# Tuning a minibinder against a Brevundimonas PadR regulator

The binder covers a largely helical surface on a PadR family transcriptional regulator from Brevundimonas sp., reaching onto neighboring strands and loops. It is an 82-residue minibinder that meets the target through helix 1, helix 4 and a loop.

Target sequence: MNPFPRKPSAQTCLVLEALAGAGADPLYGLEIAARTKLKSGTLYPILARLSDRGLVEGEWLQPERPGRPPRHAYRLSAAGRKAVEELRKRGERSINLELAGQMT

Starting binder: NRRVERLRRQLAPAHAAEQQDIQRAKENGLEFNVDLPQAQASFAALTKQAEEGSDDEKASGLYHLNSKFGEKAIPVFERVLA

In silico complex, binder last:
């Protein structure tokens, strides 16, 4: 099933790529913000929407220092990793069409 | 409306994480772009954004409506997610 029947926004793609670039490691919101340069009011709604669609998983991780509260981290689900692979295939085809148009 | 309740349940943890990250950035002197205009917007302005915006603007509008106005925002969610 295609979780993105149309191409997601550039901002959503930035979030997906940041999470994909972390591999199996989850990222905190501050790390995602740093990688994407998105404002918090844009980033966290995107993360929530991706979680609602089952593409992103969140968890509260225990801090390294005792006495600090847990931190919420995010990673792609298995479905999310698959969705990113499909988006990259679409992006490669789109880029290739632009290059072909330039060369003719 | 089950779609509305499902989404609102996802927005609450995201909002809690945002608040923790804002506080952590302040404590550690880290740069973090807080979206102050949306966080300060009125119910009417956020409703217009949620109803008329791009997909990202709709998501942000519903997010801020939920965090600032709680159950008052439910009719907006119902209209947007219909």
């Amino acid at each position: 099933m295609n979780p993105f029947p149309r191409k997601p926004s550039a901002q959503t793609c930035l979030v997906l790529e940041a999470l994909a670039g972390a591999g199996a490691d989850p990222l905190y919101g501050l790390e995602i913000a740093a990688r994407t340069k998105l404002k918090s009011g844009t980033l966290y709604p995107i993360l929530a929407r991706l979680s609602d669609r089952g593409l992103v998983e969140g968890e509260w991780l225990q801090p390294e220092r005792p006495g600090r509260p847990p931190r919420h981290a995010y990673r792609l689900s298995a479905a999310g990793r698959k969705a990113v692979e499909e988006l990259r295939k679409r992006g490669e085809r789109s880029i290739n069409l632009e290059l072909a148009g330039q060369m003719t | 409306n089950r779609r509305v309740e499902r989404l609102r349940r996802q927005l609450a943890p995201a909002h809690a994480a945002e608040q923790q990250d804002i506080q952590r950035a302040k404590e550690n002197g880290l740069e973090f772009n807080v979206d102050l205009p949306q966080a300060q917007a009125s119910f009417a302005a956020l409703t217009k954004q949620a109803e008329e915006g791009s997909d990202d603007e709709k998501a942000s509008g519903l997010y801020h409506l939920n965090s600032k106005f709680g159950e008052k925002a439910i009719p907006v969610f119902e209209r947007v997610l219909a």

At the center of this surface, the target's Ser40, Gly41, Tyr44 and Pro45 lie beside Leu30 and Ala33. Trp60, Arg71 and His72 line one flank, and Ala48, Arg49 and Asp52 another.

All structures and outcomes here come from computer modeling, and none from experiment. Each variant carries mutations in the binder and is compared with its parent, the best design up to that point.

## 1. A16E+R24Y+H64F

When A16E+R24Y+H64F is modeled, the complex is stabilized. The binder's Arg24 sits close to the target's Arg68 and Arg71, so replacing it plausibly relieves charge repulsion, while Tyr24 still packs on Arg71. Also on helix 1, Glu16 reaches the target's Trp60, and Ala25 now meets Leu30. On helix 4, Phe64 rests on the target's Gly41 as histidine did. The credit cannot be divided among the mutations, and this variant becomes the parent.

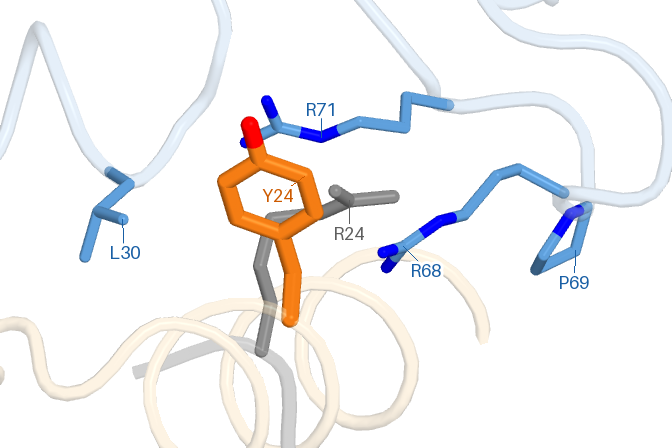
R24Y, with the old side chain in gray, the new one in orange, and the target's Leu30, Arg68, Pro69 and Arg71 in blue. These views use one predicted model apiece and draw its polar contacts as dashes; the description keeps to bonds found in a majority of the models.

## 2. E18T+D21S

E18T+D21S is predicted to be unfavorable for binding. In the parent's helix 1, Glu18 hydrogen-bonds to the target's Ser40. The binder's Asp21 bonds to Tyr44 and the backbone of Gly29 and Leu30, and forms a salt bridge with Arg71. The shorter, uncharged replacements give up this network, and the binder settles in another pose where they only graze the target's Glu17 and Ala18. The parent is kept.

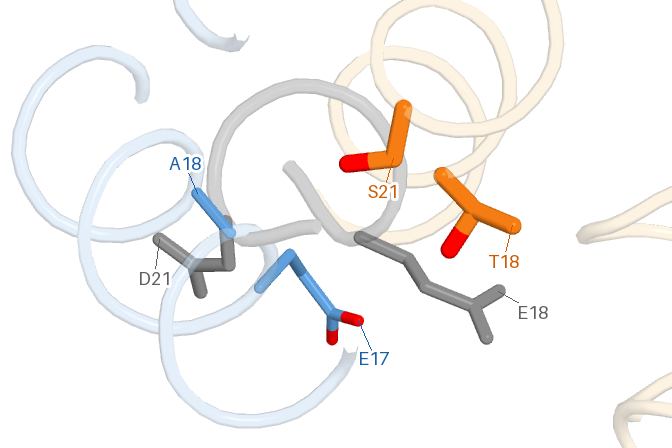
D21S and E18T near the target's Glu17 and Ala18, with the old binder laid onto the new pose.

## 3. Y24N+F32N

With Y24N+F32N, binding is expected to fall sharply, and the model cannot place the binder reliably. The parent's loop residue Phe32 nestles among the target's Leu30, Ala33, Ser40 and Tyr44, while its Tyr24 lies against Arg71. Small, polar asparagines probably cannot replace the broad surfaces of these rings. Both mutations are dropped.

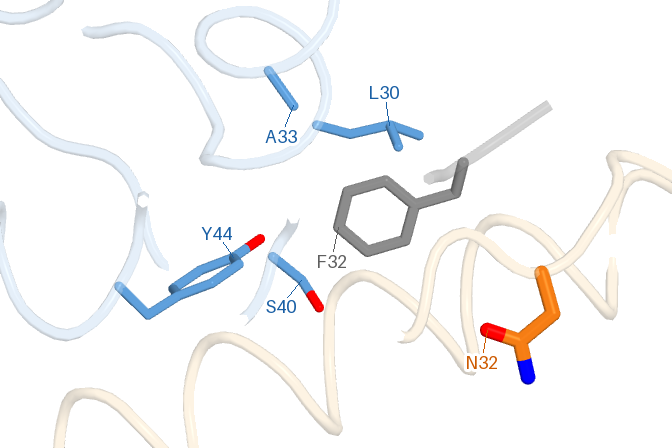
F32N laid onto the parent's pose, beside the target's Leu30, Ala33, Ser40 and Tyr44.

## 4. D56N+Y63L

Modeling D56N+Y63L gives a less stable complex. On helix 4, Asn56 keeps aspartate's hydrogen bond to the target's Ser9, adds bonds to Thr12 and Arg49, and touches Ile46. The binder's Leu63 packs on Tyr44 and Pro45, as tyrosine did. These contacts do not explain the decline, though the lost charge or lost ring might. The parent stays.

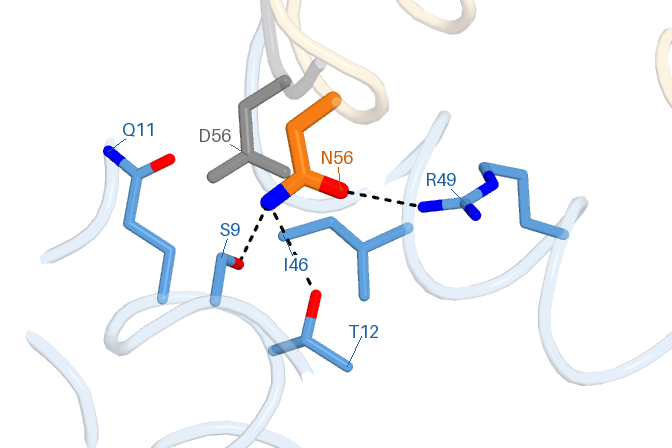
D56N with the target's Ser9, Gln11, Thr12, Ile46 and Arg49.

## 5. N33D+S60D

N33D+S60D is computed to be strongly unfavorable for binding. In the binder's loop, Asp33 preserves the packing on the target's Lys39 and the backbone bond to Ser40. On helix 4, Asp60 trades serine's bond to the Gly41 backbone for a salt bridge with Arg49. Elsewhere, the binder's Glu27 loses its link to Arg68, and its Asp56 loses Ser9. The added charges may disturb how the binder sits, and neither is retained.

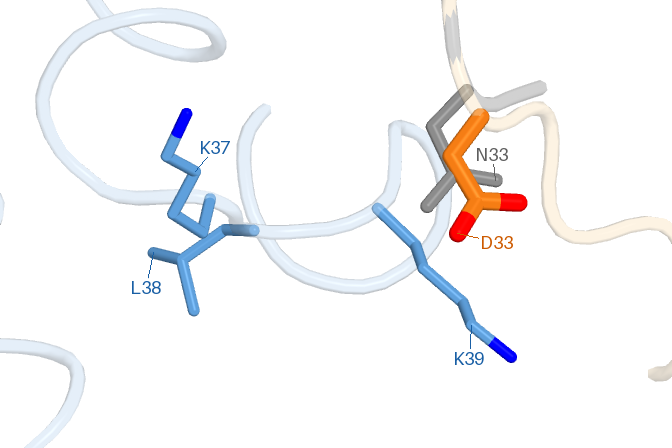
N33D beside the target's Lys37, Leu38 and Lys39.

## 6. Q10R+S60A

For Q10R+S60A, binding is expected to stay about level with the parent. On helix 1, Arg10 packs on the target's Asp52 as glutamine did, without forming a salt bridge. The binder's Ala60 gives up the Gly41 hydrogen bond and touches Pro45 instead. That bond therefore appears dispensable, at least in this pairing. The parent is unchanged.

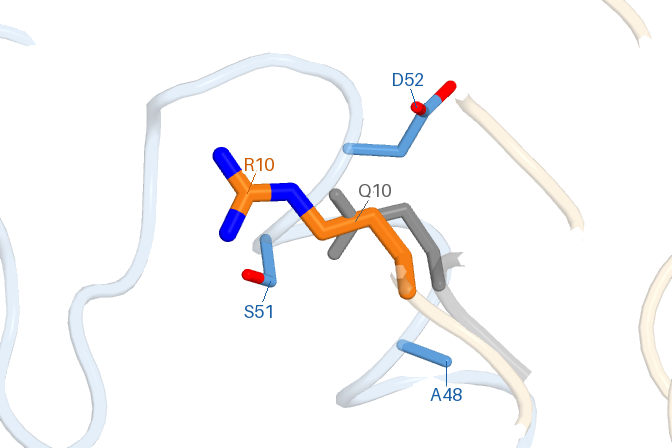
Q10R near the target's Ala48, Ser51 and Asp52.

## 7. E18A+D35N

When E18A+D35N is modeled, the complex is essentially unaffected. The binder's Ala18 loses the hydrogen bond to the target's Ser40 but still touches Tyr44. In the loop, Asn35 stays against Lys39 and Gly41 and bonds to the backbone of Ser40 and Gly41, which may compensate. Since Glu18 can be spared here, suspicion for the decline in variant 2 shifts toward the loss of Asp21. Neither mutation is adopted.

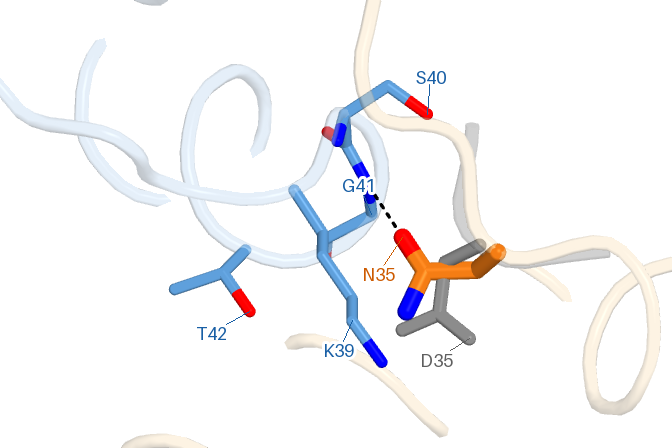
D35N with the target's Lys39, Ser40, Gly41 and Thr42.

## 8. N28Q+A59S

N28Q+A59S is predicted to be neutral for binding. The binder's Asn28, on helix 1, only brushes the target's Arg68, and glutamine finds no lasting partner. On helix 4, Ser59 gains a hydrogen bond to the target's Arg49. Such a bond may bring little when it merely replaces bonds to water. The parent carries on.

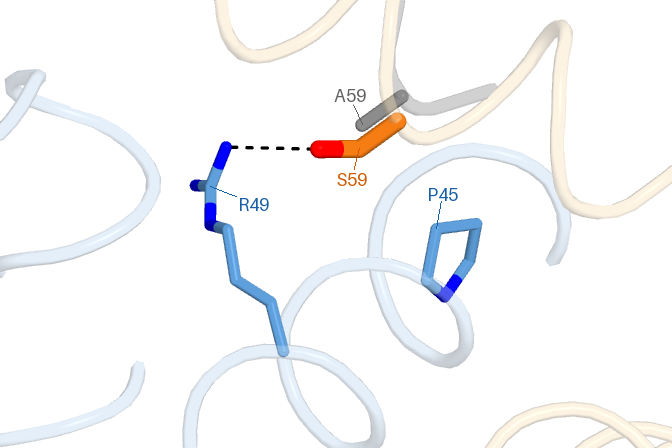
A59S beside the target's Pro45 and Arg49.

## 9. Q20E+F64K

With Q20E+F64K, binding is expected to decrease. The partners stay the same: the binder's position 20 packs on the target's Trp60, and its position 64 on Gly41. Both side chains become charged, however, without gaining a salt bridge. Glycine leaves the backbone exposed, and a flat ring may cover it better than a flexible lysine, although Q20E could equally be responsible. The variant is set aside.

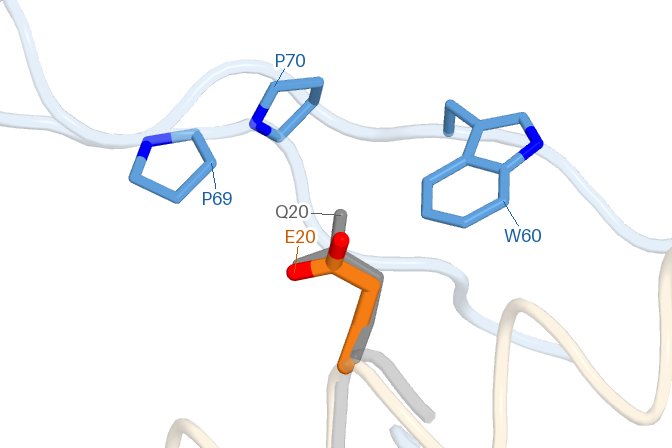
Q20E near the target's Trp60, Pro69 and Pro70.

## 10. E18D+A25L+N33A

In the model, E18D+A25L+N33A greatly destabilizes the complex, leaving no dependable pose. In the parent, Glu18 bonds to the target's Ser40, Ala25 touches Leu30, and Asn33 lies along Lys39 and Ser40. Leucine may crowd the spot that alanine fits, or aspartate may hold its charge short of a partner. The cause is unresolved, and the parent remains.

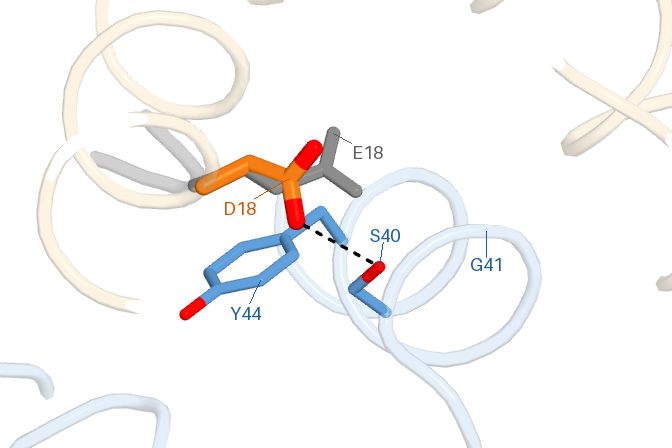
E18D with the target's Ser40, Gly41 and Tyr44.

## 11. A14V+E16D+D56R

A14V+E16D+D56R is predicted to be highly unfavorable for binding. The binder's Val14 packs on the target's Tyr44 and Ala48, which alanine only skimmed. But the shorter Asp16 no longer holds Trp60, Arg56 loses the bond to Ser9, and the binder's Glu18 stops packing on Ser40. Arginine also brings positive charge toward the region of the target's Arg49, a possible further cost. None of these mutations is kept.

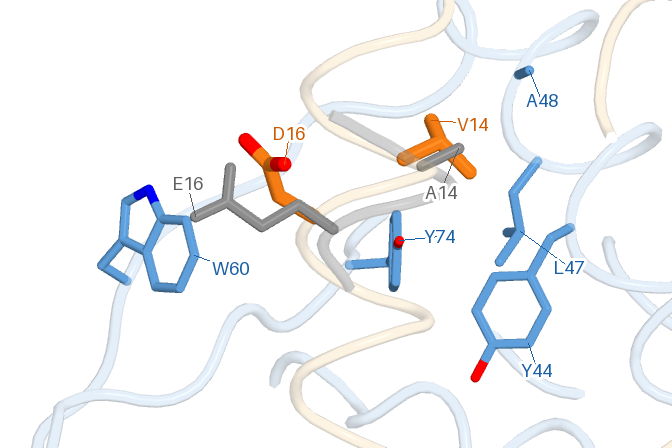
A14V and E16D with the target's Tyr44, Leu47, Ala48, Trp60 and Tyr74.

## 12. E18Y+D56E

Once E18Y+D56E is introduced, binding is expected to drop steeply, and the binder's placement becomes uncertain. Tyrosine may be too bulky where the parent's Glu18 meets the target's Ser40 and Tyr44. Glutamate preserves the charge of the binder's Asp56 but lengthens its reach, which may not suit the bond to Ser9. The parent is retained.

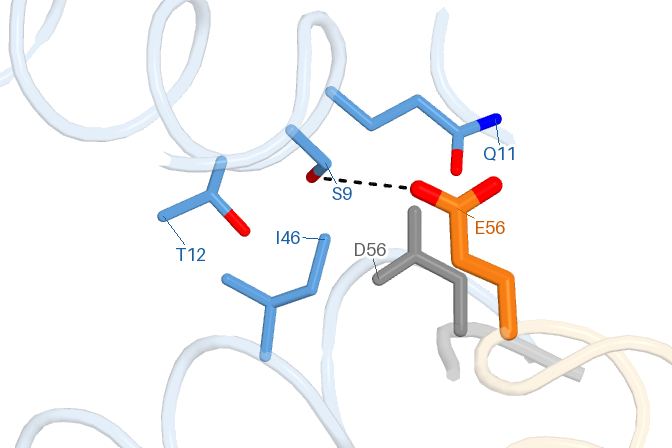
D56E near the target's Ser9, Gln11, Thr12 and Ile46.

## 13. D55S+S67A

When D55S+S67A is modeled, the complex gains stability. On helix 4, the parent's Asp55 hardly engages the target's Arg49 despite their opposite charges, whereas Ser55 hydrogen-bonds to it. The binder's position 67 has no persistent target contact before or after, but alanine may help by favoring the helix. Either could contribute, and both pass into the new parent.

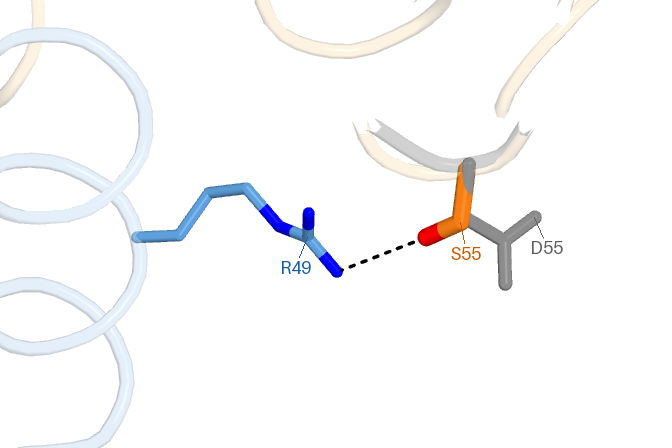
D55S beside the target's Arg49.

## 14. P13V+S60N

P13V+S60N is predicted to be strongly favorable for binding. Val13 packs on the target's His72, where proline had no steady contact, and restores a backbone NH that may regularize helix 1. Along that helix, Leu11 now meets the target's Ala48, Ala14 meets Tyr44, and Gln20 meets Pro69. On helix 4, Asn60 keeps the bond to the Gly41 backbone. The pattern suggests a better seated helix 1, though neither mutation is tested alone. This variant becomes the parent.

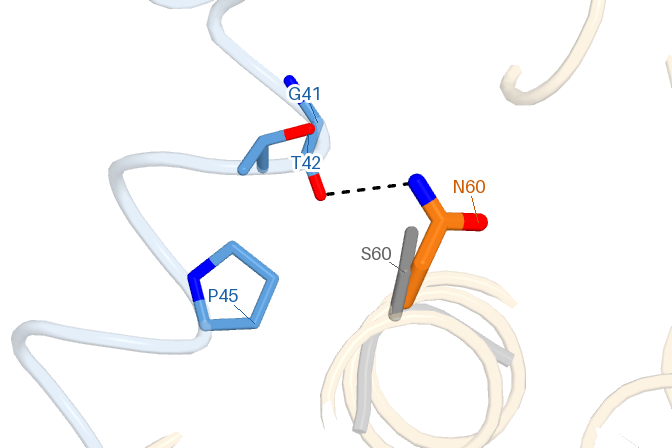
S60N with the target's Gly41, Thr42 and Pro45.

## 15. Y24W+A59Y

With Y24W+A59Y, binding is expected to decrease greatly, and no trustworthy pose emerges. The parent's Tyr24 fits against the target's Leu30 and Arg71, and its Ala59 against Arg49. Both replacements are larger, so crowding is a reasonable guess, especially at position 59, where the small serine was tolerated. The parent stands.

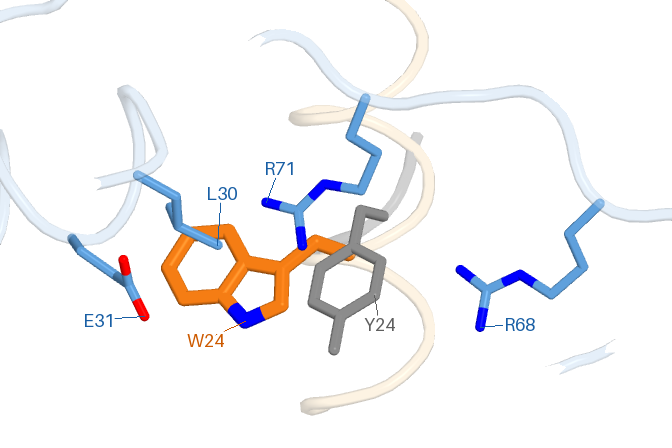
Y24W laid onto the parent's pose, near the target's Leu30, Glu31, Arg68 and Arg71.

## 16. A17Y+F32Y

Modeling A17Y+F32Y destabilizes the complex. The binder's Tyr17 adds the target's Trp60 to alanine's contact with His72, and its Tyr32 keeps phenylalanine's packing while hydrogen-bonding to Tyr44. Farther away, the binder's Asp56 picks up Gln11, but its Leu7, Gln10 and Leu11 lose their contacts with Asp52, Ser51 and Ala48, respectively. The extra bulk may lever the start of helix 1 away from the target. Both mutations are left out.

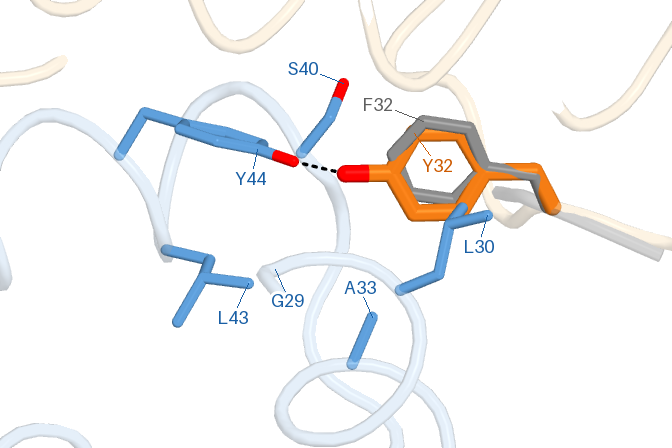
F32Y among the target's Gly29, Leu30, Ala33, Ser40, Leu43 and Tyr44.

## The resulting design

The best design is variant 14, which accumulates P13V+A16E+R24Y+D55S+S60N+H64F+S67A. It is predicted to bind far better than the starting binder, with a confidently modeled interface.

Final sequence: NRRVERLRRQLAVAHEAEQQDIQYAKENGLEFNVDLPQAQASFAALTKQAEEGSSDEKANGLYFLNAKFGEKAIPVFERVLA

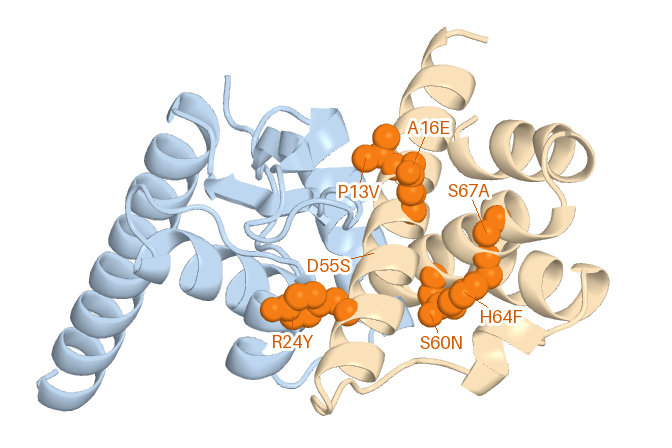
The whole final complex, with the target in pale blue, the binder in pale orange, and side chains that differ from the start as orange spheres.

## What this target wants

Because mutations always come in groups, preferences at single positions are inferences. At the center, the predictions favor the binder's Phe32 against the target's Leu30, Ala33, Ser40 and Tyr44, with aromatic Tyr63 and Phe64 covering Pro45 and Gly41. Beside the target's Arg71, they favor acidic Asp21 and a neutral tyrosine at 24.

Along the binder's helix 1, the models prefer nonpolar Val13 and small Ala17 at the target's His72, and glutamate at 16 to reach Trp60. On helix 4, they prefer serine at 55 and a small residue at 59 facing the target's Arg49, aspartate at 56 for Ser9, and an uncharged residue at 60, with asparagine in the best design.

The predictions argue against bulky side chains at binder positions 17, 18, 25 and 59, against new charges at 20, 33, 60 and 64, and against replacing Asp21, Tyr24, Phe32 or Asp56. Above all, they favor mutations that keep both helices and the loop seated together, since a new local bond can come with losses elsewhere on the interface.